# Shaping a minibinder against GalR

The starting design is a 90-residue minibinder that pairs its fourth strand with a strand of GalR, a bacterial protein, and rests its first helix alongside.

Target sequence: MASIRDIARIAGVSPASVSRILNNDPTFRINEASRARVIETAKRLHYSKSQKHPGPKQTDNQLSIALIMRYNKSREITDPYFLNLHKGINEEAKKWHLRIEQPFRIEDDDKNWADLAKFGAVLIEGEMTPAAIKQIQSINPHIIFIDVNTNIHNCNIVRNDFVEETSHILDTLYNLGHKNIVYIGGKSLVLDLDGKIACEKNDLRELTYLSWMKLHNLDQYCHSFITDWSTDSAFDAGKEILKLKDRPTAVIVGSDPMALGIYKAFNDASVNIPNNISVVSFDDVDINRFLTPTLSSVYMNTEEMRKTAVRLAKDLITEDIQIPLTITCHSQLNIRDSISKKK

Starting design: MIDKELKKIKIKGRDIKYYRFIDPKTGEEMYALILKRKDYLPTELASDLYKVLNLDAKAPGKTITLDIVGDEIYFYIYANMIVGLRKLLK

A model of the two together, with the target as the first chain:
Amino acid sequence: MASIRDIARIAGVSPASVSRILNNDPTFRINEASRARVIETAKRLHYSKSQKHPGPKQTDNQLSIALIMRYNKSREITDPYFLNLHKGINEEAKKWHLRIEQPFRIEDDDKNWADLAKFGAVLIEGEMTPAAIKQIQSINPHIIFIDVNTNIHNCNIVRNDFVEETSHILDTLYNLGHKNIVYIGGKSLVLDLDGKIACEKNDLRELTYLSWMKLHNLDQYCHSFITDWSTDSAFDAGKEILKLKDRPTAVIVGSDPMALGIYKAFNDASVNIPNNISVVSFDDVDINRFLTPTLSSVYMNTEEMRKTAVRLAKDLITEDIQIPLTITCHSQLNIRDSISKKK
Amino acid sequence: MIDKELKKIKIKGRDIKYYRFIDPKTGEEMYALILKRKDYLPTELASDLYKVLNLDAKAPGKTITLDIVGDEIYFYIYANMIVGLRKLLK
Repeated sequence: MASIRDIARIAGVSPASVSRILNNDPTFRINEASRARVIETAKRLHYSKSQKHPGPKQTDNQLSIALIMRYNKSREITDPYFLNLHKGINEEAKKWHLRIEQPFRIEDDDKNWADLAKFGAVLIEGEMTPAAIKQIQSINPHIIFIDVNTNIHNCNIVRNDFVEETSHILDTLYNLGHKNIVYIGGKSLVLDLDGKIACEKNDLRELTYLSWMKLHNLDQYCHSFITDWSTDSAFDAGKEILKLKDRPTAVIVGSDPMALGIYKAFNDASVNIPNNISVVSFDDVDINRFLTPTLSSVYMNTEEMRKTAVRLAKDLITEDIQIPLTITCHSQLNIRDSISKKK
Repeated sequence: MIDKELKKIKIKGRDIKYYRFIDPKTGEEMYALILKRKDYLPTELASDLYKVLNLDAKAPGKTITLDIVGDEIYFYIYANMIVGLRKLLK
């Protein structure tokens, strides 16, 4: 790593002068040629003040995190995955003696982003625009994204393994003889600071499904039903699946609440799960083991995600960690009665 | 993969298995350190390795990545971030 002394030697000025130039000291006077040499030398040697200026040192008044939630409370309670994740984050913060303030909810109208400056770290649920990220970073540099499925430059990320696990589901179904496999899910949303949808992206699970089917020469069976993630929309998609000329033998569903809609649609039509159509979903909420049939689903490893995210927040406050971390918490497919060999 | 079998290094009295590989996306040499989840929190591991390995230079624009798979942690670092590791290996 280049030092101030290295820059000073190469640029032909004192180390004190280098420090004042790179810190933008307004009282320091120097000719433009010397200033330019110092700046160019620092650039060429990859010296950066921001890389050497860690976030706040530990203090008791900064042992706090802000949680920025994507959904309002009424939407949160209809999805046990998010409800459990948020509850678990709060419980984990208490274990580490971190104060947490909920709710910075993106959908709320009365949020004050300037308040983020008072926290030691900020935990952000879901993807935001680059402009929104830059604005939050200007207020608080200790940012961790949770539950996102894309790379965000120079940001800490705690995520799951959607690509690997979706491939694992497909391999499992294929090894059971299934070839006509359908996907049901929704779009991934990128929000601005106002909570407005800036763009919609294909979900990694859908993209993985499409790519996997093509790689296995099964693209003649590809059907992707995109919904708004609701149980009601999944119910409608389930009815459309049964209208396909070439009916699938297995369905991958983007979430457990959506799988309930599929169960209803198939049951109403006397289509047996798993004997006629196997069903597998994501989330693995507790009620799945009480459904008839019991629902095969991917445990998203939310316990590890919340432990890791909260501990990383604590470490950003208390330690000199300057290299961004991307932590992938691998999930587990729990096979239950909703999957069987192709008949 | 550069190494055919797992190698070992001792850090803070613990045997840590590792292997080296070439990142197919970047062409850069990397190390994969394999640790038990029960022995480390992922952030604790990052902090410990940063301190013990005396990473003299942060890799500009690079992110440390890791995978938590069951009871194992796969911690990936670039070769140019391990100056201190070379000191420990000698």

Binder residues I64, L66 and I68 form backbone hydrogen bonds along target residues P324 to H330. The binder's T43 hydrogen-bonds to target D315, and its R37 forms a salt bridge with target E304.

All structures and binding outcomes here are computed, not measured. Each step edits the working design, the best so far. Residues belong to the binder unless marked as the target's.

## The approach to the paired strand

Step 1. What do P42T and T63Y do, where P42 grazes target I327 and T63 lies against target P324, L325 and T326?

Result: Predicted affinity is much lower, with no reliable placement of the binder. Losing proline's rigidity or adding a bulky ring could be responsible.

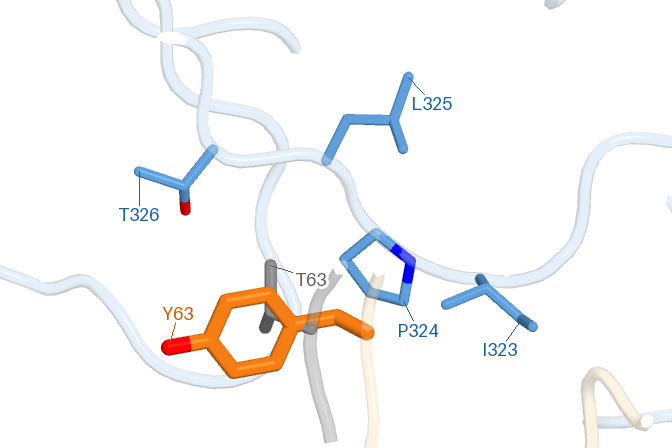
T63Y (old side chain gray, new orange), overlaid on the earlier pose beside target I323 to T326 (blue). Dashes in these pictures mark polar contacts in a single prediction; a bond that most other predictions lack is treated as absent in the text.

Step 2. What if that same threonine takes the edit T63H, alongside A57V at a loop position without steady contact?

Result: Predicted binding is about the same, and neither edit is kept. The binder shifts, with V57 meeting target I323 and H63 only brushing target N151 and T326, so gain and loss may cancel.

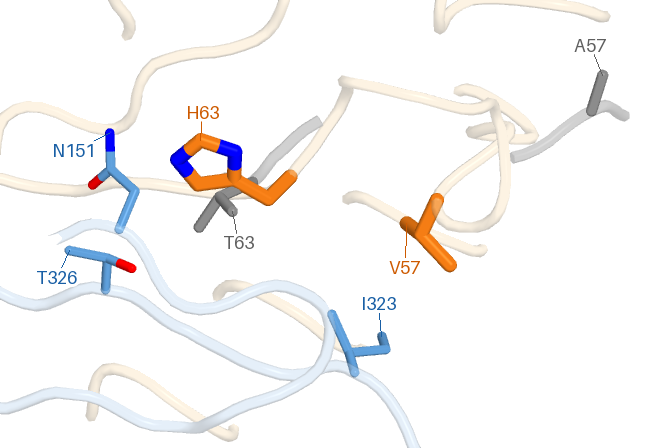
T63H and A57V near target N151, I323 and T326, with the old binder overlaid on the new pose.

## The first helix and its surroundings

Step 3. Do R20K and Y40K matter, when neither original residue steadily touches GalR?

Result: Predicted affinity hardly moves, so the starting design stays. Neither lysine engages the target, though some contacts rearrange elsewhere.

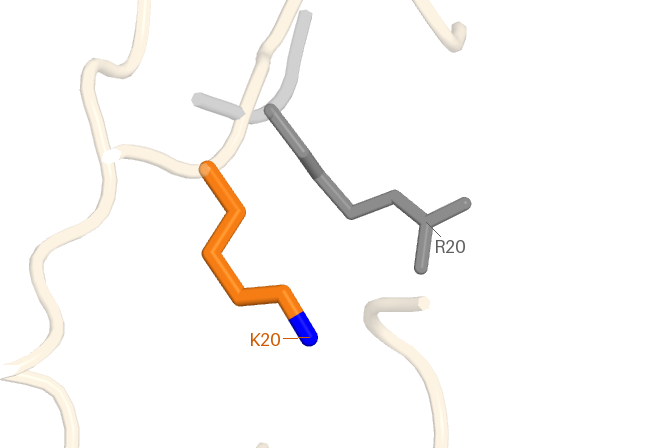
R20K, with no target residue near enough to draw.

Step 4. How about Y40R at that loop position, with Y50Q, where the helix's tyrosine skims target D320 and I323?

Result: This variant is predicted to bind better and becomes the working design. R40 makes no steady contact, but Q50 nestles against target Q322 and I323 and hydrogen-bonds to their backbone. S47 gains a bond to the backbone of target D320, E44 a salt bridge with target R311, and L55 contact with target I323, while T65 and D67 each lose an interaction. Glutamine's amide plausibly suits this loop's available backbone, though the edits are not tested separately.

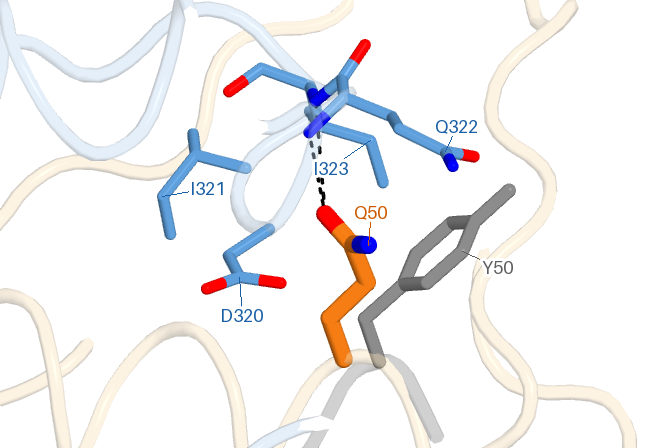
Y50Q beside target D320 to I323, with the old binder overlaid on the new pose.

## The helix and strand side by side

Step 5. What follows from T43S and V69A, where T43 contacts target L312 and D315, and V69 rests on target H330?

Result: A much weaker binder is expected. S43 keeps both contacts, but A69 scarcely reaches target H330, the binder shifts, and S47 loses its hydrogen bond. The branched side chains may help seat the binder.

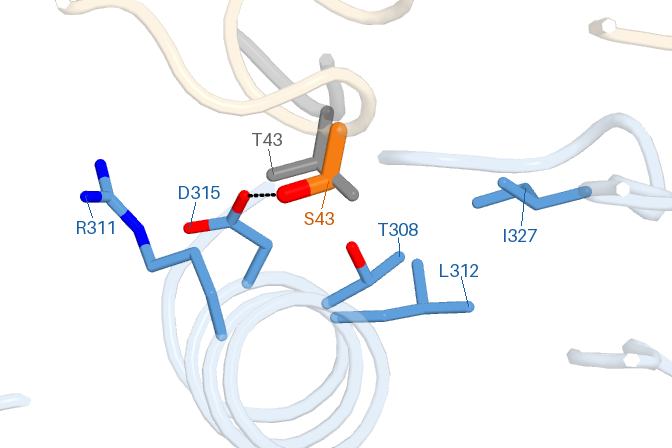
T43S among target T308, R311, L312, D315 and I327.

Step 6. L41 lies against target W96 and R311, and L66 against target L325 and I327. What do L41V and L66R do?

Result: The variant is predicted to bind far worse and has no dependable pose. Putting a charge against those hydrophobic strand residues is a likely cost.

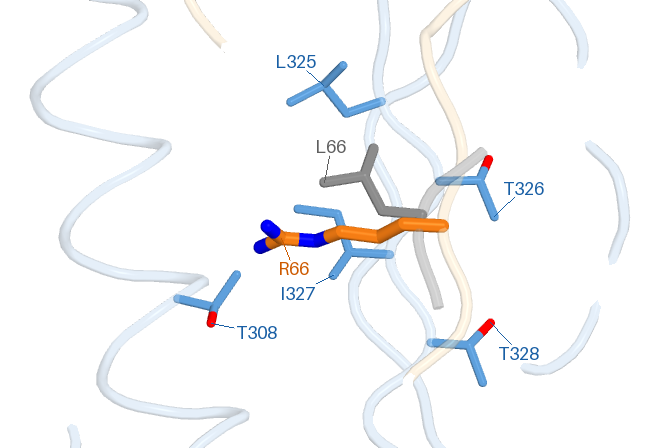
L66R, overlaid on the earlier pose near target T308 and L325 to T328.

Step 7. What about Q50R and D67S, where Q50 bonds to the target loop's backbone and D67 leans on target H330?

Result: Predicted affinity is lower. Both new residues make only glancing contacts, and the hydrogen bonds from positions 47 and 50 disappear. Arginine may be too long to reproduce glutamine's fit.

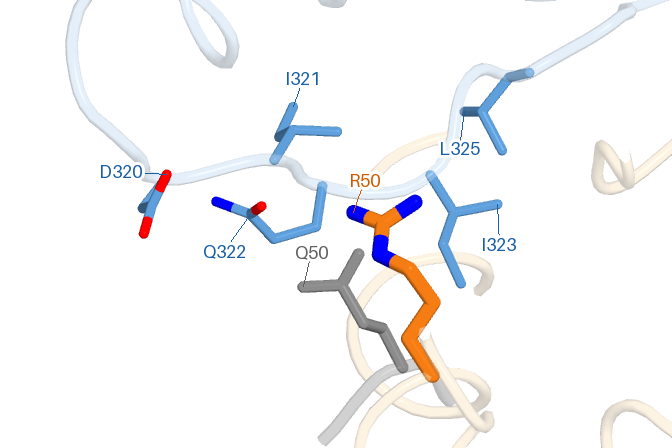
Q50R beside target D320 to I323 and L325.

Step 8. P42 now grazes target E304 and T308, while I68 presses against target E304, I327 and C329. How do P42H and I68Q fare?

Result: Binding is predicted to be much worse. H42 hydrogen-bonds to target E304 and meets target I327, but Q68 loses isoleucine's packing and its backbone bonds to target T328 and H330. Loosening the strand probably outweighs the new bond.

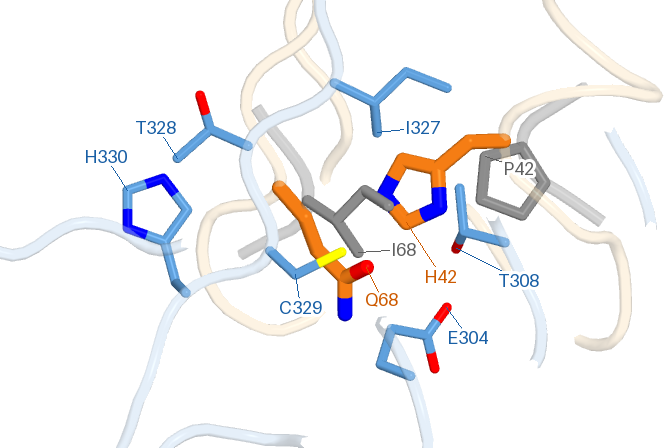
I68Q and P42H near target E304, T308 and I327 to H330.

Step 9. What happens with K51Y, at a position without steady contact, and L66Y, facing target L325 and I327?

Result: Predicted affinity falls sharply, and no convincing complex emerges. Tyrosine may be too large for leucine's place.

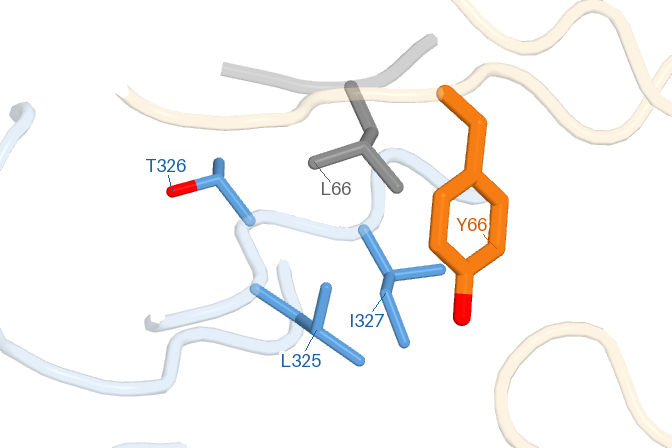
L66Y beside target L325, T326 and I327.

Step 10. What if L41F puts a ring by target W96 and R311, while Q50Y replaces the amide bonded to target Q322 and I323?

Result: This is expected to be a weaker binder. F41 keeps leucine's partners and Y50 touches target I323, but positions 47 and 50 lose their bonds to the target backbone, again suggesting that these matter.

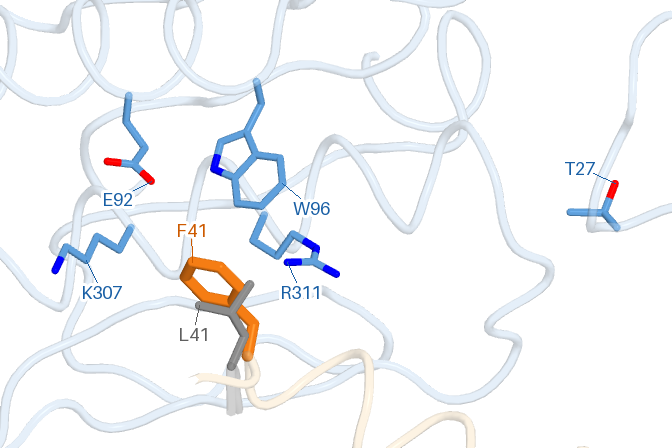
L41F among target T27, E92, W96, K307 and R311.

Step 11. How do T63M and L66Q fare, with T63 resting on target P324 and L66 on target L325 and I327?

Result: The design is predicted to bind far worse and cannot be placed reliably. Polar glutamine is probably a poor match for this hydrophobic patch.

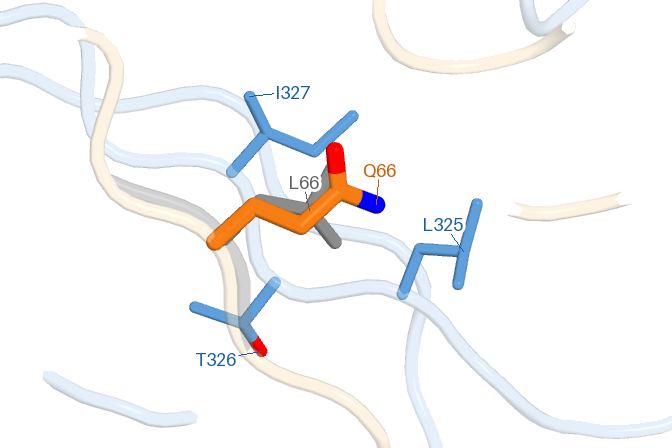
L66Q beside target L325, T326 and I327.

Step 12. Both A46 and L66 touch target L325. What comes of A46V with L66S?

Result: Predicted affinity is much lower, and the binder shifts. V46 still meets target L325; S66 loses that contact but keeps its backbone bonds and touches target I327. Strand pairing alone seems insufficient, although valine may also crowd the helix.

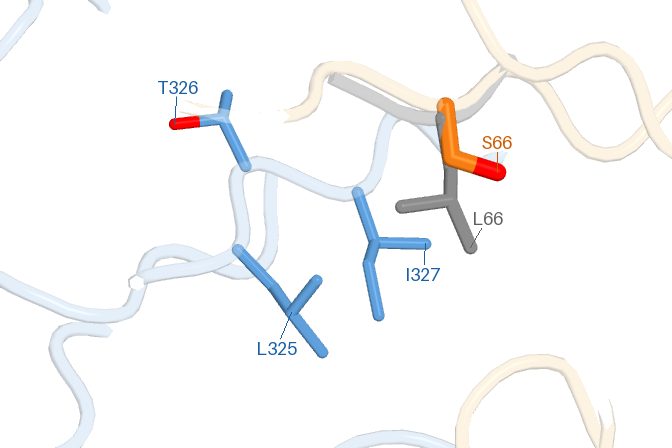
L66S beside target L325, T326 and I327.

Step 13. What do L41Q and D67L bring, where L41 contacts target W96 and R311, and D67 contacts target H330?

Result: A stronger binder is expected, and both edits join Y40R and Y50Q in the working design. Q41 keeps the same partners, while L67 settles against target T328. Leucine may cover that threonine's methyl group, and glutamine may suit the charged surroundings of target R311, but neither edit can be credited alone.

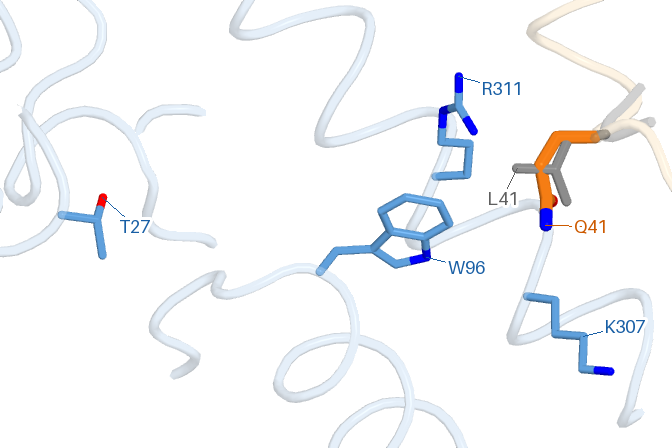
L41Q among target T27, W96, K307 and R311.

Step 14. In this design L66 lies on target I327 and V69 on target H330. What is the effect of L66Y and V69I?

Result: Much worse binding is predicted, with no trustworthy pose. Since V69I is conservative and step 9 behaves similarly, tyrosine is the likelier cause.

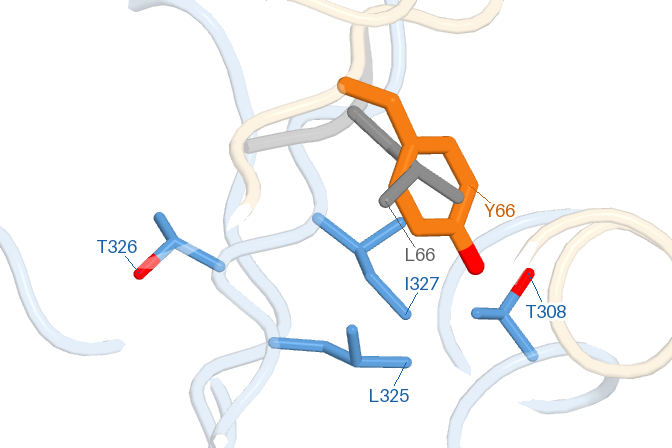
L66Y near target T308 and L325 to I327.

## The helix's contact face

Step 15. What about P42H and T43E, where P42 skims target E304 and T308, and T43 touches target L312 and bonds to target D315?

Result: Predicted affinity is far lower, and the binder's placement is uncertain. Glutamate would probably repel target D315, though P42H also features in step 8's large drop.

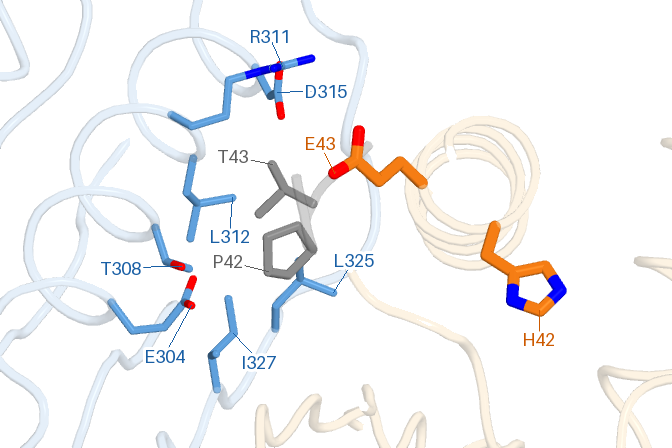
T43E and P42H, overlaid on the earlier pose near target E304, T308, L312 and D315.

Step 16. A46 sits against target L325, and D56 brushes target I323. How do A46L and D56R compare?

Result: The variant is predicted to bind worse. Both positions keep their contacts, but Q41, T43 and S47 lose theirs with target W96, L312 and D320, respectively. The larger leucine may nudge the helix outward.

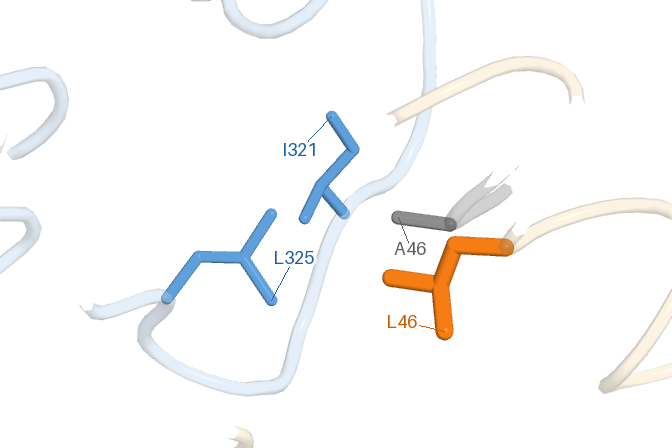
A46L beside target I321 and L325.

Step 17. What happens when A46Q, facing target L325, accompanies L66F, facing target I327?

Result: This is expected to be a much weaker binder. F66 keeps the strand pairing and contacts target L325 and I327, but Q46 only grazes the target, and S47 and Q50 lose their bonds to its backbone. Extra bulk at either position may displace the helix.

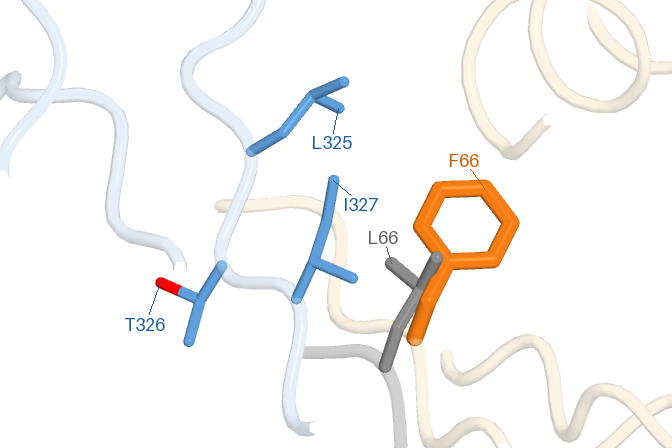
L66F beside target L325, T326 and I327.

## The whole interface

The best design comes from step 13 and carries Y40R, L41Q, Y50Q and D67L. It is predicted to bind far better than the start, with a confidently modelled interface.

Final design: MIDKELKKIKIKGRDIKYYRFIDPKTGEEMYALILKRKDRQPTELASDLQKVLNLDAKAPGKTITLLIVGDEIYFYIYANMIVGLRKLLK

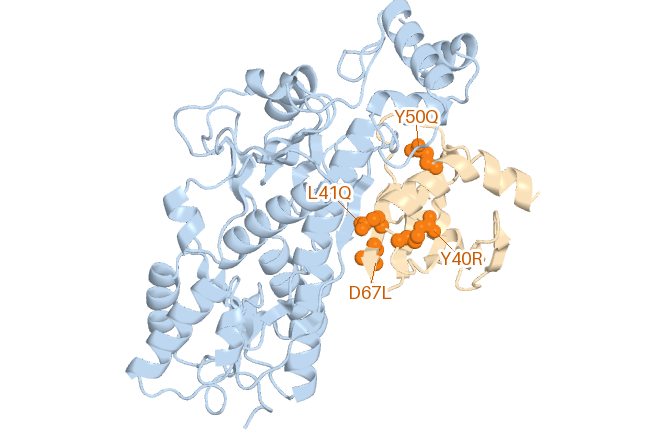
The final complex, with GalR pale blue, the binder pale orange and side chains that differ from the start as orange spheres.

The predictions favor a binder strand paired with target P324 to H330 through I64, L66 and I68, whose aliphatic side chains cover target I323, L325, I327 and C329. Leucine looks especially important at 66, where every charged, polar or aromatic replacement tried accompanies a large predicted loss. L67 and V69 extend the packing to target T328 and H330.

On the helix, they favor threonine at 43 to bond with target D315, a small alanine at 46 against target L325, and S47 and Q50 to hydrogen-bond with the target loop's backbone. Nearby, Q41 fits against target W96 and R311, and R37 pairs with target E304.

Because the edits come in pairs, these preferences are inferences. With that caution, the predictions argue against replacing P42 or L66, adding bulk at 46, placing an acid at 43 or a polar residue at 68, trimming 43 and 69 together, or exchanging Q50 for arginine or tyrosine.